Side-chain edits in a minibinder against a putative nickel-responsive regulator

An arginine projecting from a target loop was the landmark of this site, with acidic binder side chains pairing with its charge and nonpolar ones lying against it. The target was a putative nickel-responsive regulator from the PVC group, and the binder was a helical protein of 92 residues. All structures and binding effects described here were computed, and none is an experimental result.

Target sequence: MKKSNTTAEAGIARLSLSLPNGLAAALDGLVKDKGAASRSALVADLVRDAVTEHRSRKGRQKIAGTVTLVYDHHARNLQAKLTDLQHGAEGLIVSVMHVHLSHHDCLEVLAVRGAAHKVRTLADRLGAVRGVKHAKLTITTTAEHQGQP

Starting binder sequence: SKLDDIIEEAMEEIVDAMQKPMDALDEKIEKLEEYIEALEAAGVSASSKEMREARKLLAKLLKRFDKMEDEFFDAVEAVLAFVRAKRRRANQ

Structure prediction before any mutation:
Amino acid sequence: MKKSNTTAEAGIARLSLSLPNGLAAALDGLVKDKGAASRSALVADLVRDAVTEHRSRKGRQKIAGTVTLVYDHHARNLQAKLTDLQHGAEGLIVSVMHVHLSHHDCLEVLAVRGAAHKVRTLADRLGAVRGVKHAKLTITTTAEHQGQP
Amino acid sequence: SKLDDIIEEAMEEIVDAMQKPMDALDEKIEKLEEYIEALEAAGVSASSKEMREARKLLAKLLKRFDKMEDEFFDAVEAVLAFVRAKRRRANQ
């Protein structure tokens, strides 16, 4: 039996996991609620989903999605930084929706498209900007690019 | 603050130094993919020497791109991890 943590060729790897008690209980609740065949089956599905999501956020494939920002609207030069990032992003930003949530917080949703590694880089750069409290990339892909081996 | 400025500058330096070579390699990969597609359209067998060599090169370039990408995002994550830690201390 292979000792690898991968099963790309054949076989099944045995793994031992330690979870905080609350999370372990939540996992067992999910097994029951989803009607999963076993804890291992649910975990395999969750890992498969996470790996698929990770691959969609990296690489050369063309993706579309949104970057959702929450930021302090009093932050100096944030609009100038967004403009600078847009120039460096070479047209990754398709459109912008801006919403005032309160006198301290704005929500901004940027529609984005491009190679996955470029879109993720844009989201990561925005997450590092002074005044940005939250930056979340959500990926939508076309059928011709995502999960079609 | 000055630390915030340094963080933003570090991110820009990582992007400038590492993303451009990745884009250049991606362009070469695209051209190789087009070449393989043209061989297929011309009826060249998948088992021919030309096809096997082209696909072997493609695999090597894709692996190179993946390594460059991993190194790039490791550097980016180092900056972001520092930002998150700084933000947690500021909230205490």
């Amino acid at each position: 039996m292979k000792k690898s943590n991968t099963t790309a060729e054949a076989g099944i790897a045995r793994l031992s996991l330690s979870l905080p008690n609350g999370l372990a209980a939540a996992l067992d609740g999910l097994v029951k609620d989803k009607g999963a065949a076993s804890r291992s089956a649910l975990v395999a599905d969750l890992v498969r989903d996470a790996v698929t999501e990770h691959r969609s956020r990296k690489g050369r494939q063309k993706i579309a999605g949104t970057v959702t920002l929450v930021y302090d609207h009093h932050a100096r030069n944030l609009q100038a930084k967004l403009t600078d990032l847009q120039h460096g992003a070479e047209g990754l930003i398709v459109s912008v929706m801006h919403v005032h949530l309160s006198h301290h917080d704005c929500l901004e949703v940027l529609a984005v498209r491009g190679a996955a590694h470029k879109v993720r880089t844009l989201a990561d750069r925005l997450g590092a900007v002074r005044g940005v409290k939250h930056a979340k990339l959500t990926i939508t892909t076309t059928a011709e690019h995502q999960g079609q081996p | 603050s000055k630390l915030d400025d340094i963080i933003e500058e570090a991110m820009e330096e990582i992007v400038d130094a590492m993303q451009k070579p990745m884009d250049a390699l991606d362009e070469k990969i695209e051209k190789l993919e087009e070449y393989i597609e043209a061989l297929e359209a011309a009826g060249v067998s998948a088992s021919s020497k030309e096809m096997r060599e082209a696909r072997k090169l493609l695999a090597k370039l894709l692996k190179r791109f993946d390594k460059m990408e991993d190194e790039f995002f490791d550097a980016v994550e180092a900056v972001l991890a520092f930002v998150r830690a700084k933000r947690r201390r500021a909230n205490q």

That arginine, target R60, met binder D26, I29 and E33 from helix 1 and F65 from helix 2. Both binder helices continued along a target helix that included H117, T121, D124, R125 and A128, reaching a second target loop around R130. Each trial edited the best binder so far, called the parent.

(1) M22F replaced a helix 1 methionine that rested on target H117. The edit was predicted to diminish binding, and the starting design remained the parent. The variant could not be placed reliably on the target. A rigid ring may have fitted less easily than flexible methionine among this parent's neighbouring side chains.

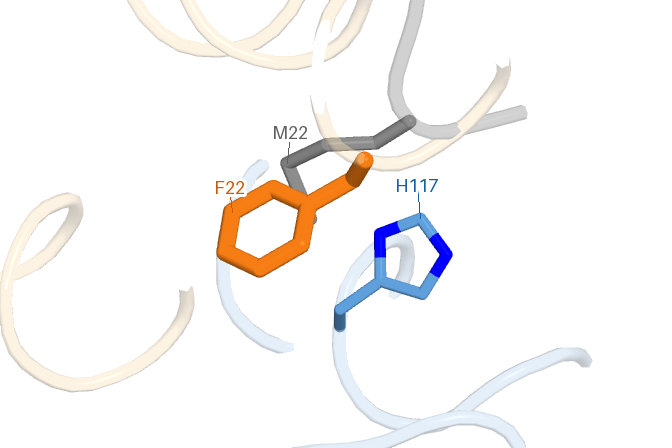
M22F beside target H117, overlaid on the parent's pose, with the old side chain gray, the new one orange and target residues blue. Each close-up shows one of several predicted models, with close polar atoms joined by dashes; the discussion ignores those that don't recur across predictions.

(2) D70T/F73S/R87Y altered helix 2, where D70 formed a salt bridge with target K58, F73 lay against target H117 and R120, and R87 hydrogen-bonded to the target backbone at G127, V129 and V132. Predicted binding diminished, and the parent was kept. No dependable pose emerged. Losing either charge or the ring at position 73 could have contributed, but the trial did not separate these effects.

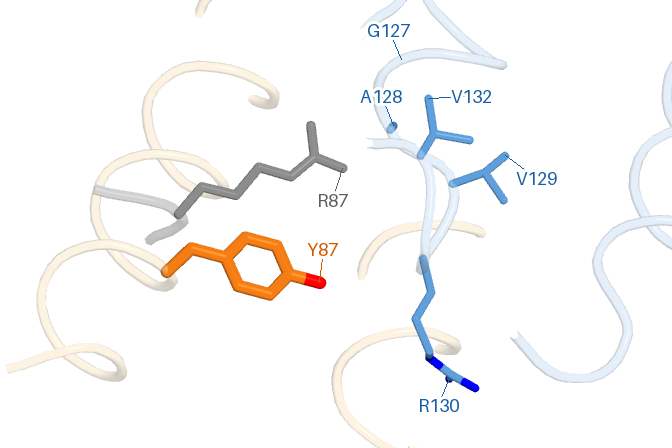
R87Y superimposed on the parent's pose, with target G127, A128, V129, R130 and V132.

(3) F65Y added a hydroxyl to the helix 2 ring that contacted target G59, R60 and H117. This was predicted to diminish binding and was not retained. The variant's placement was uncertain, but the hydroxyl may have lacked room or a hydrogen-bond partner where the target's loop and helix came together.

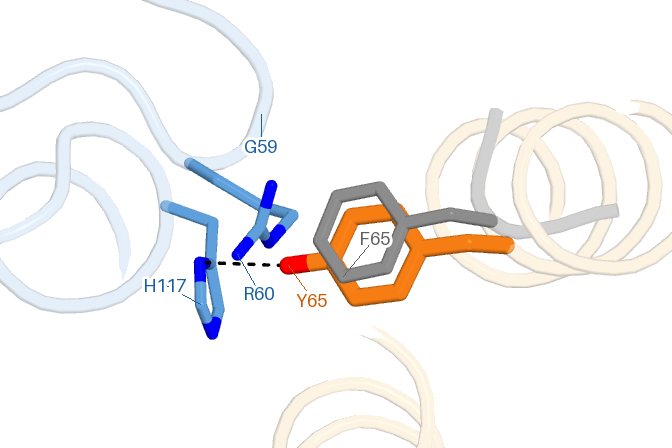
F65Y with target G59, R60 and H117.

(4) D26E/D70Y/R87L changed the acids paired with target R60 and K58, respectively, and the arginine that reached the target backbone. The combination diminished modelled binding, leaving the parent in place. Without a trustworthy pose, only the chemistry offered clues: glutamate has a longer reach than aspartate, tyrosine is uncharged, and a leucine side chain cannot donate hydrogen bonds.

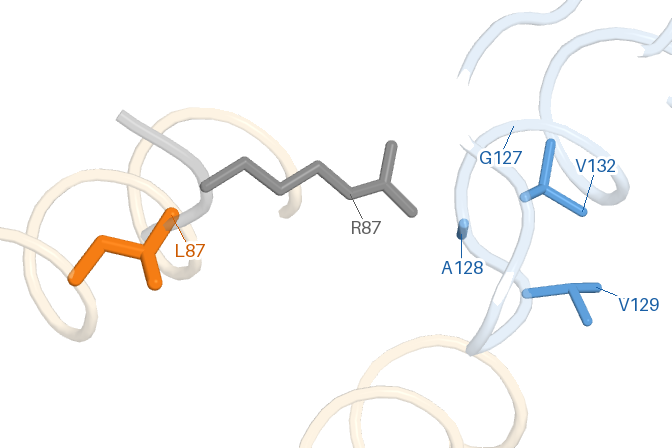
R87L overlaid on the parent's pose, near target G127, A128, V129 and V132.

(5) D4E/M22F/D23E enlarged side chains along helix 1. D4 had lain against target R130 in a salt bridge, M22 had contacted target H117, and D23 had only grazed target H117 and K118. Binding was predicted to diminish, and the edits were dropped. The pose was unresolved. Since M22F alone had been unfavourable in this parent, the result said little about the longer acids.

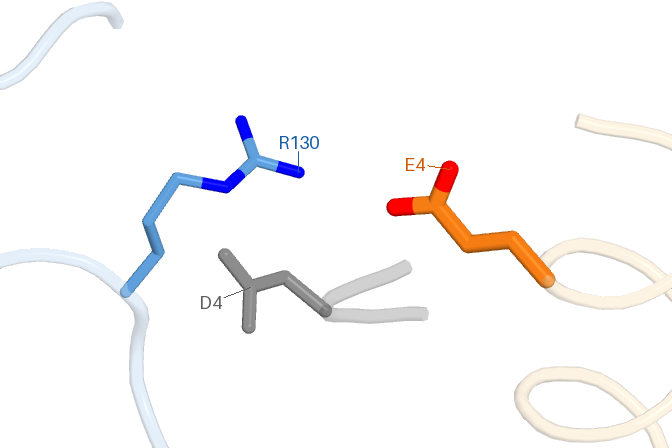
D4E and target R130, with the variant laid over the parent's pose.

(6) R87Q changed only the helix 2 arginine that hydrogen-bonded to the backbone of target G127, V129 and V132. It was predicted to diminish binding, so the parent stood. No reliable complex was obtained. Glutamine can donate hydrogen bonds, but it is shorter and neutral, and probably could not span the backbone carbonyls as arginine's broad guanidinium group did.

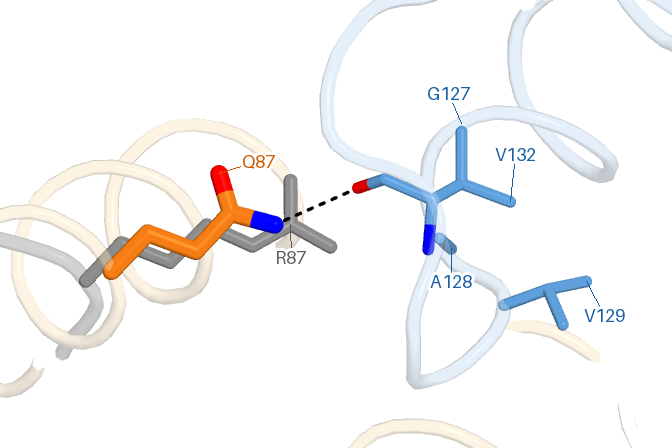
R87Q with target G127, A128, V129 and V132.

(7) D26W/F73L/R87Q replaced an acid paired with target R60, the ring on target H117 and R120, and the backbone-binding arginine. Computed binding diminished, and the variant was set aside. Its contacts could not be assigned. R87Q alone might have accounted for the decline, leaving the effects of tryptophan and leucine unknown.

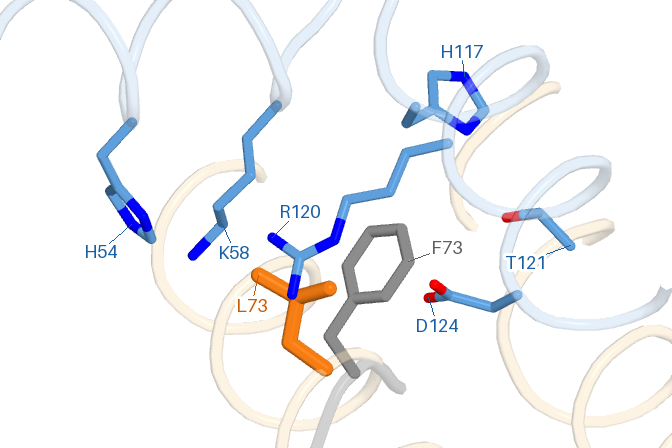
F73L on the parent's pose, among target H54, K58, H117, R120, T121 and D124.

(8) F73D put a small acid in place of the helix 2 ring that touched target H117 and R120. Predicted binding was essentially unchanged, and the parent was retained. D73 made no lasting contact, binder E69 lost its contacts with target K58 and G59, and binder E8 no longer touched target V129. The contacts did not explain why these losses were tolerated, but the ring appeared dispensable in this parent.

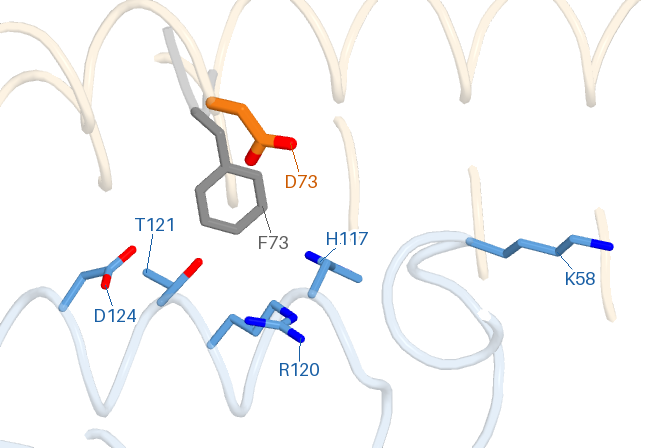
F73D with target K58, H117, R120, T121 and D124.

(9) V79Y enlarged a helix 2 valine that had no consistent contact with the target. The edit was predicted to boost binding greatly, and the variant became the parent. Y79 lay against target A128, whose small side chain probably left room for a ring to cover surface beyond valine's reach. Binder D16 and Q19 also gained a salt bridge and a hydrogen bond, respectively, to target R125. Meanwhile, binder D4 and E8 lost some contacts around target V129 and R130, and binder K86 came near the like charge of R130. The benefit may therefore have involved a wider resettling of the interface.

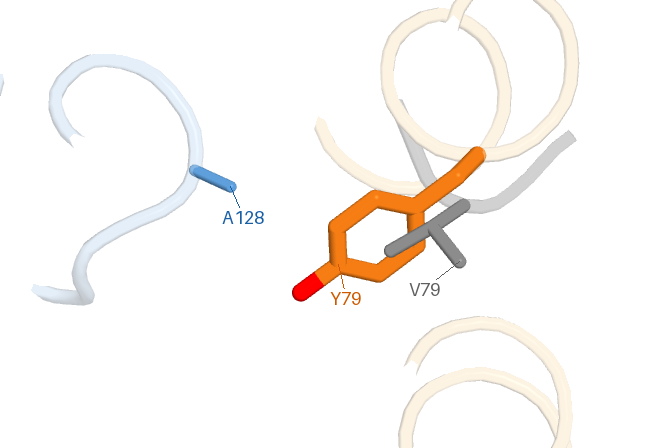
V79Y beside target A128.

(10) E33Y/L62F/F73Y changed E33, which formed a salt bridge with target R60, L62, which brushed the same arginine, and F73, which faced target H117 and R120. Predicted binding diminished sharply, and none of the edits was kept. No pose could be trusted. A lost ion pair and aromatic crowding around target R60 were plausible causes, although the hydroxyl at binder position 73 could also have mattered.

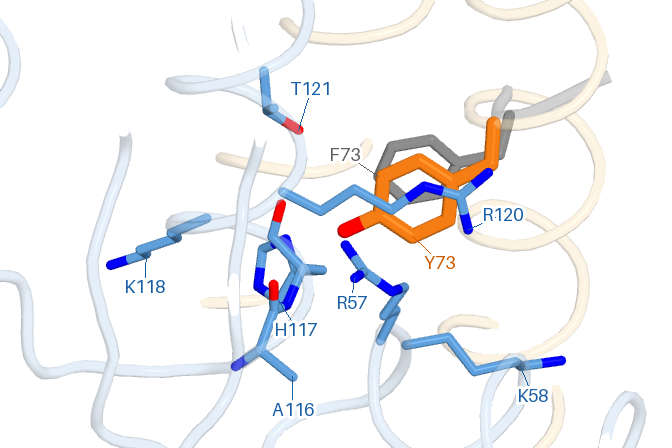
F73Y overlaid on the parent's pose, with target residues including K58, H117, R120 and T121.

(11) E69M/D70P/R87Q removed charges from helix 2. E69 had touched target K58 and hydrogen-bonded to the backbone of target G59, D70 had paired with K58, and R87 had engaged the target backbone at the opposite end of the site. The set was predicted to diminish binding greatly and was discarded. M69 rested on target G59 without the hydrogen bond, P70 had no stable partner, and Q87 only skimmed target G131 and V132. Losing polar contacts at both ends probably contributed, and proline may have strained the helix.

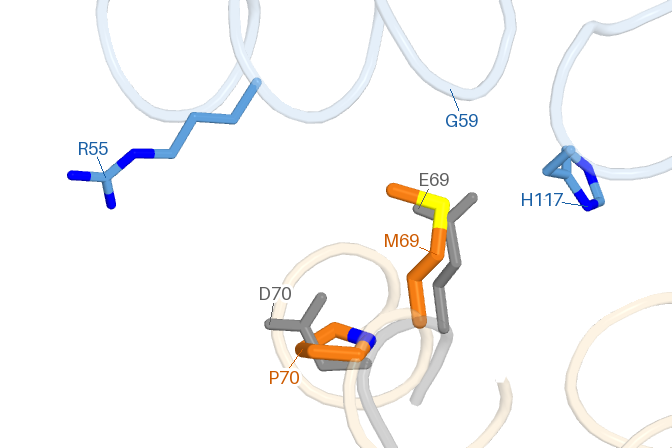
E69M/D70P near target R55, G59 and H117, with the parent laid onto the new pose.

(12) M22F/I29L/D66P changed M22, now only in glancing contact with target H117, I29, which lay against target R60, and D66, a helix 2 residue with no persistent target contact. Together the edits were predicted to boost binding, and all were carried forward. F22 settled on target H117, L29 stayed against target R60, and P66 still lacked a partner. Binder D26 gained contact with target H117, binder F73 reached target T121, and binder E30 formed a salt bridge with target K118. Because M22F had been unfavourable earlier, its fit may have depended on the accompanying edits or on Y79, and no single edit could be credited.

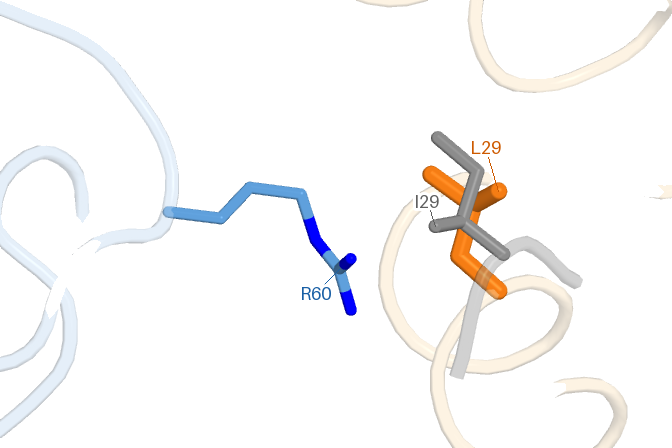
I29L beside target R60.

(13) V76M lengthened a helix 2 side chain that touched target D124. Modelled binding was boosted, making this variant the parent. M76 kept that contact and extended to target R125. Flexible methionine probably covered the aliphatic portions of these charged residues more fully, and it also generally suits a helix better than valine.

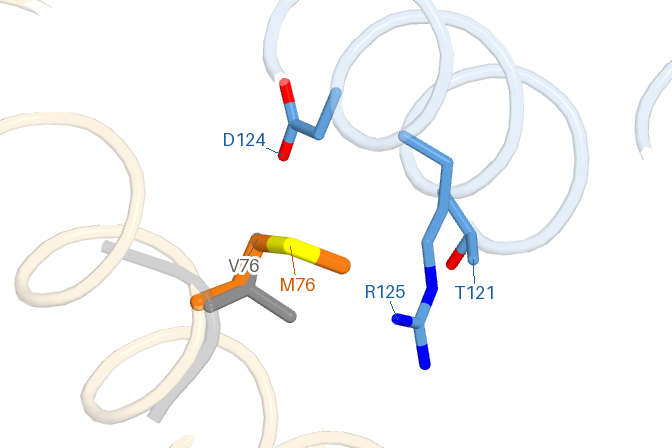
V76M with target T121, D124 and R125.

(14) E33D/F65L/L80G trimmed the acid paired with target R60, the ring against target G59, R60 and H117, and the leucine on target D124 and A128. Binding was predicted to diminish steeply, so the parent was unchanged. The variant had no well-defined placement. Smaller side chains may have fallen short of their partners, and glycine may also have destabilised helix 2.

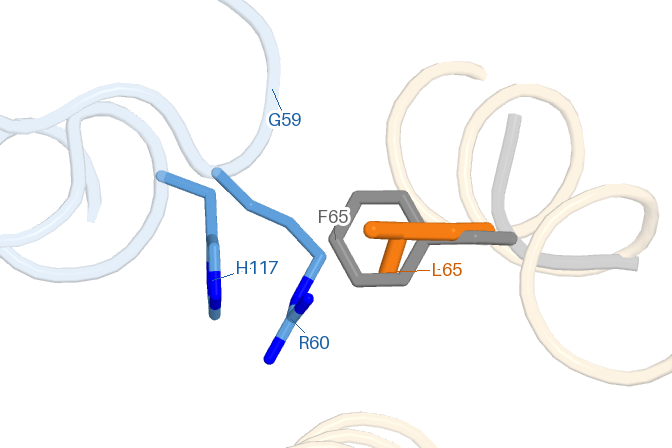
F65L superimposed on the parent's pose, with target G59, R60 and H117.

(15) E8R/E30Y/E69L replaced glutamates on both helices. E8 had lightly touched target A128 and R130, E30 had paired with target K118, and E69 had contacted target K58 and the G59 backbone. The edits greatly diminished predicted binding and were not adopted. Although no credible pose was available, removing acids and adding an arginine probably made the binder a poorer match for this largely basic surface.

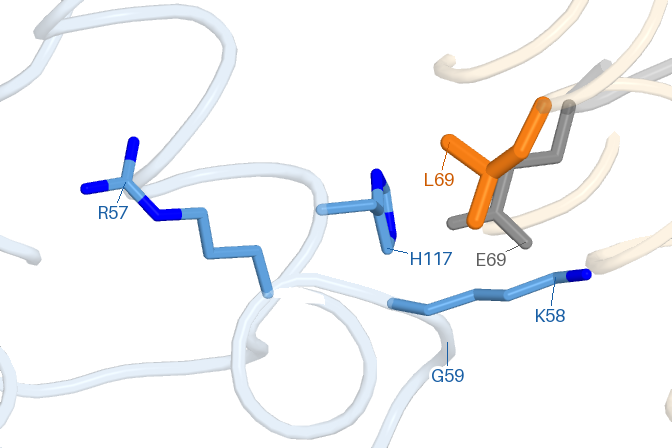
E69L laid over the parent's pose, near target R57, K58, G59 and H117.

(16) F73T/M76K/K86S altered helix 2, where F73 contacted target H117, R120 and T121, M76 covered target D124 and R125, and K86 sat near the like charge of target R130. Predicted binding diminished, and the parent was kept. T73 scarcely reached target R120, and S86 had no regular contact. K76 lay against target D124 in a salt bridge and hydrogen-bonded to target T121, but also approached the positive target R120. Binder L80 lost contact with target A128, while binder R87 gained a hydrogen bond to that residue's backbone. The new polar contacts apparently did not offset the lost packing and new repulsion.

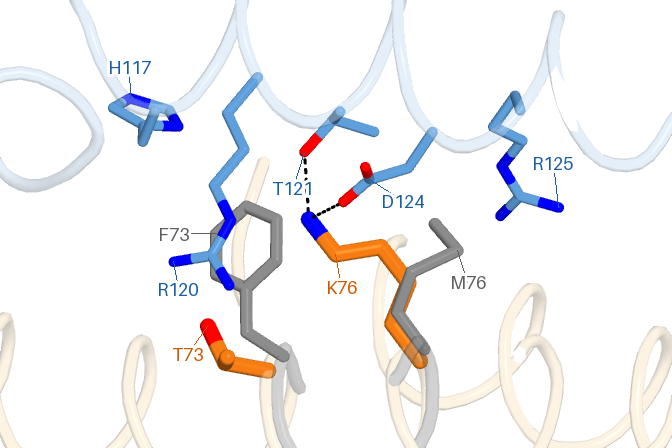
F73T/M76K with target H117, R120, T121, D124 and R125.

(17) E12K reversed the charge of a helix 1 residue in marginal contact with target R125. Binding was predicted to stay about level, and the edit was not carried forward. K12 lay near the like charge of target R125, and binder D5 lost its salt bridge with target R130. These peripheral charges may have been too well screened by water to matter much.

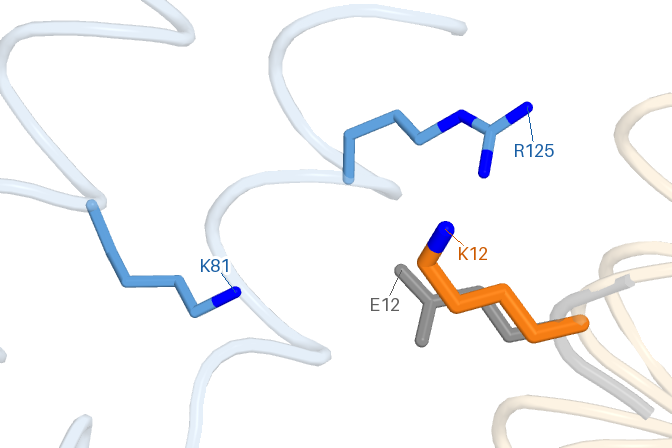
E12K with target K81 and R125.

The best design overall came from trial 13 and carried M22F/I29L/D66P/V76M/V79Y. Together these edits were predicted to boost binding greatly over the start, and the interface was modelled with confidence.

Final binder sequence: SKLDDIIEEAMEEIVDAMQKPFDALDEKLEKLEEYIEALEAAGVSASSKEMREARKLLAKLLKRFPKMEDEFFDAMEAYLAFVRAKRRRANQ

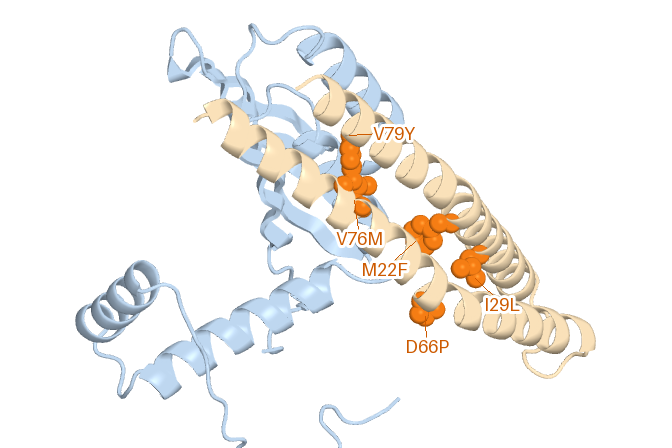
The final complex, with the target pale blue, the binder pale orange and side chains that differ from the start as orange spheres.

Against this target, the predictions favoured a binder that covered the target helix with substantial, mostly nonpolar side chains. The clearest evidence, from single edits, supported tyrosine at binder position 79 over target A128, methionine at 76 across target D124 and R125, and phenylalanine rather than tyrosine at 65 against target G59, R60 and H117. Binder F72 and L80 completed this surface, while F22, L29 and P66 were supported only as a group. The ring at binder position 73 appeared optional, at least in the starting design.

Around that core, the predictions favoured arginine at binder position 87 to reach the target backbone, and acids facing the target's basic residues. Binder D26 and E33 met target R60, D26 and E30 met target K118, E69 and D70 met target K58, E77 met target R120, and D16 met target R125, although none of these acids was tested alone. The changes to avoid were replacing binder R87 or F65 and, on the evidence of combined edits, stripping several acids, crowding target R60 with added rings, or exchanging nonpolar contacts at binder positions 76 and 80 for lysine and glycine, respectively.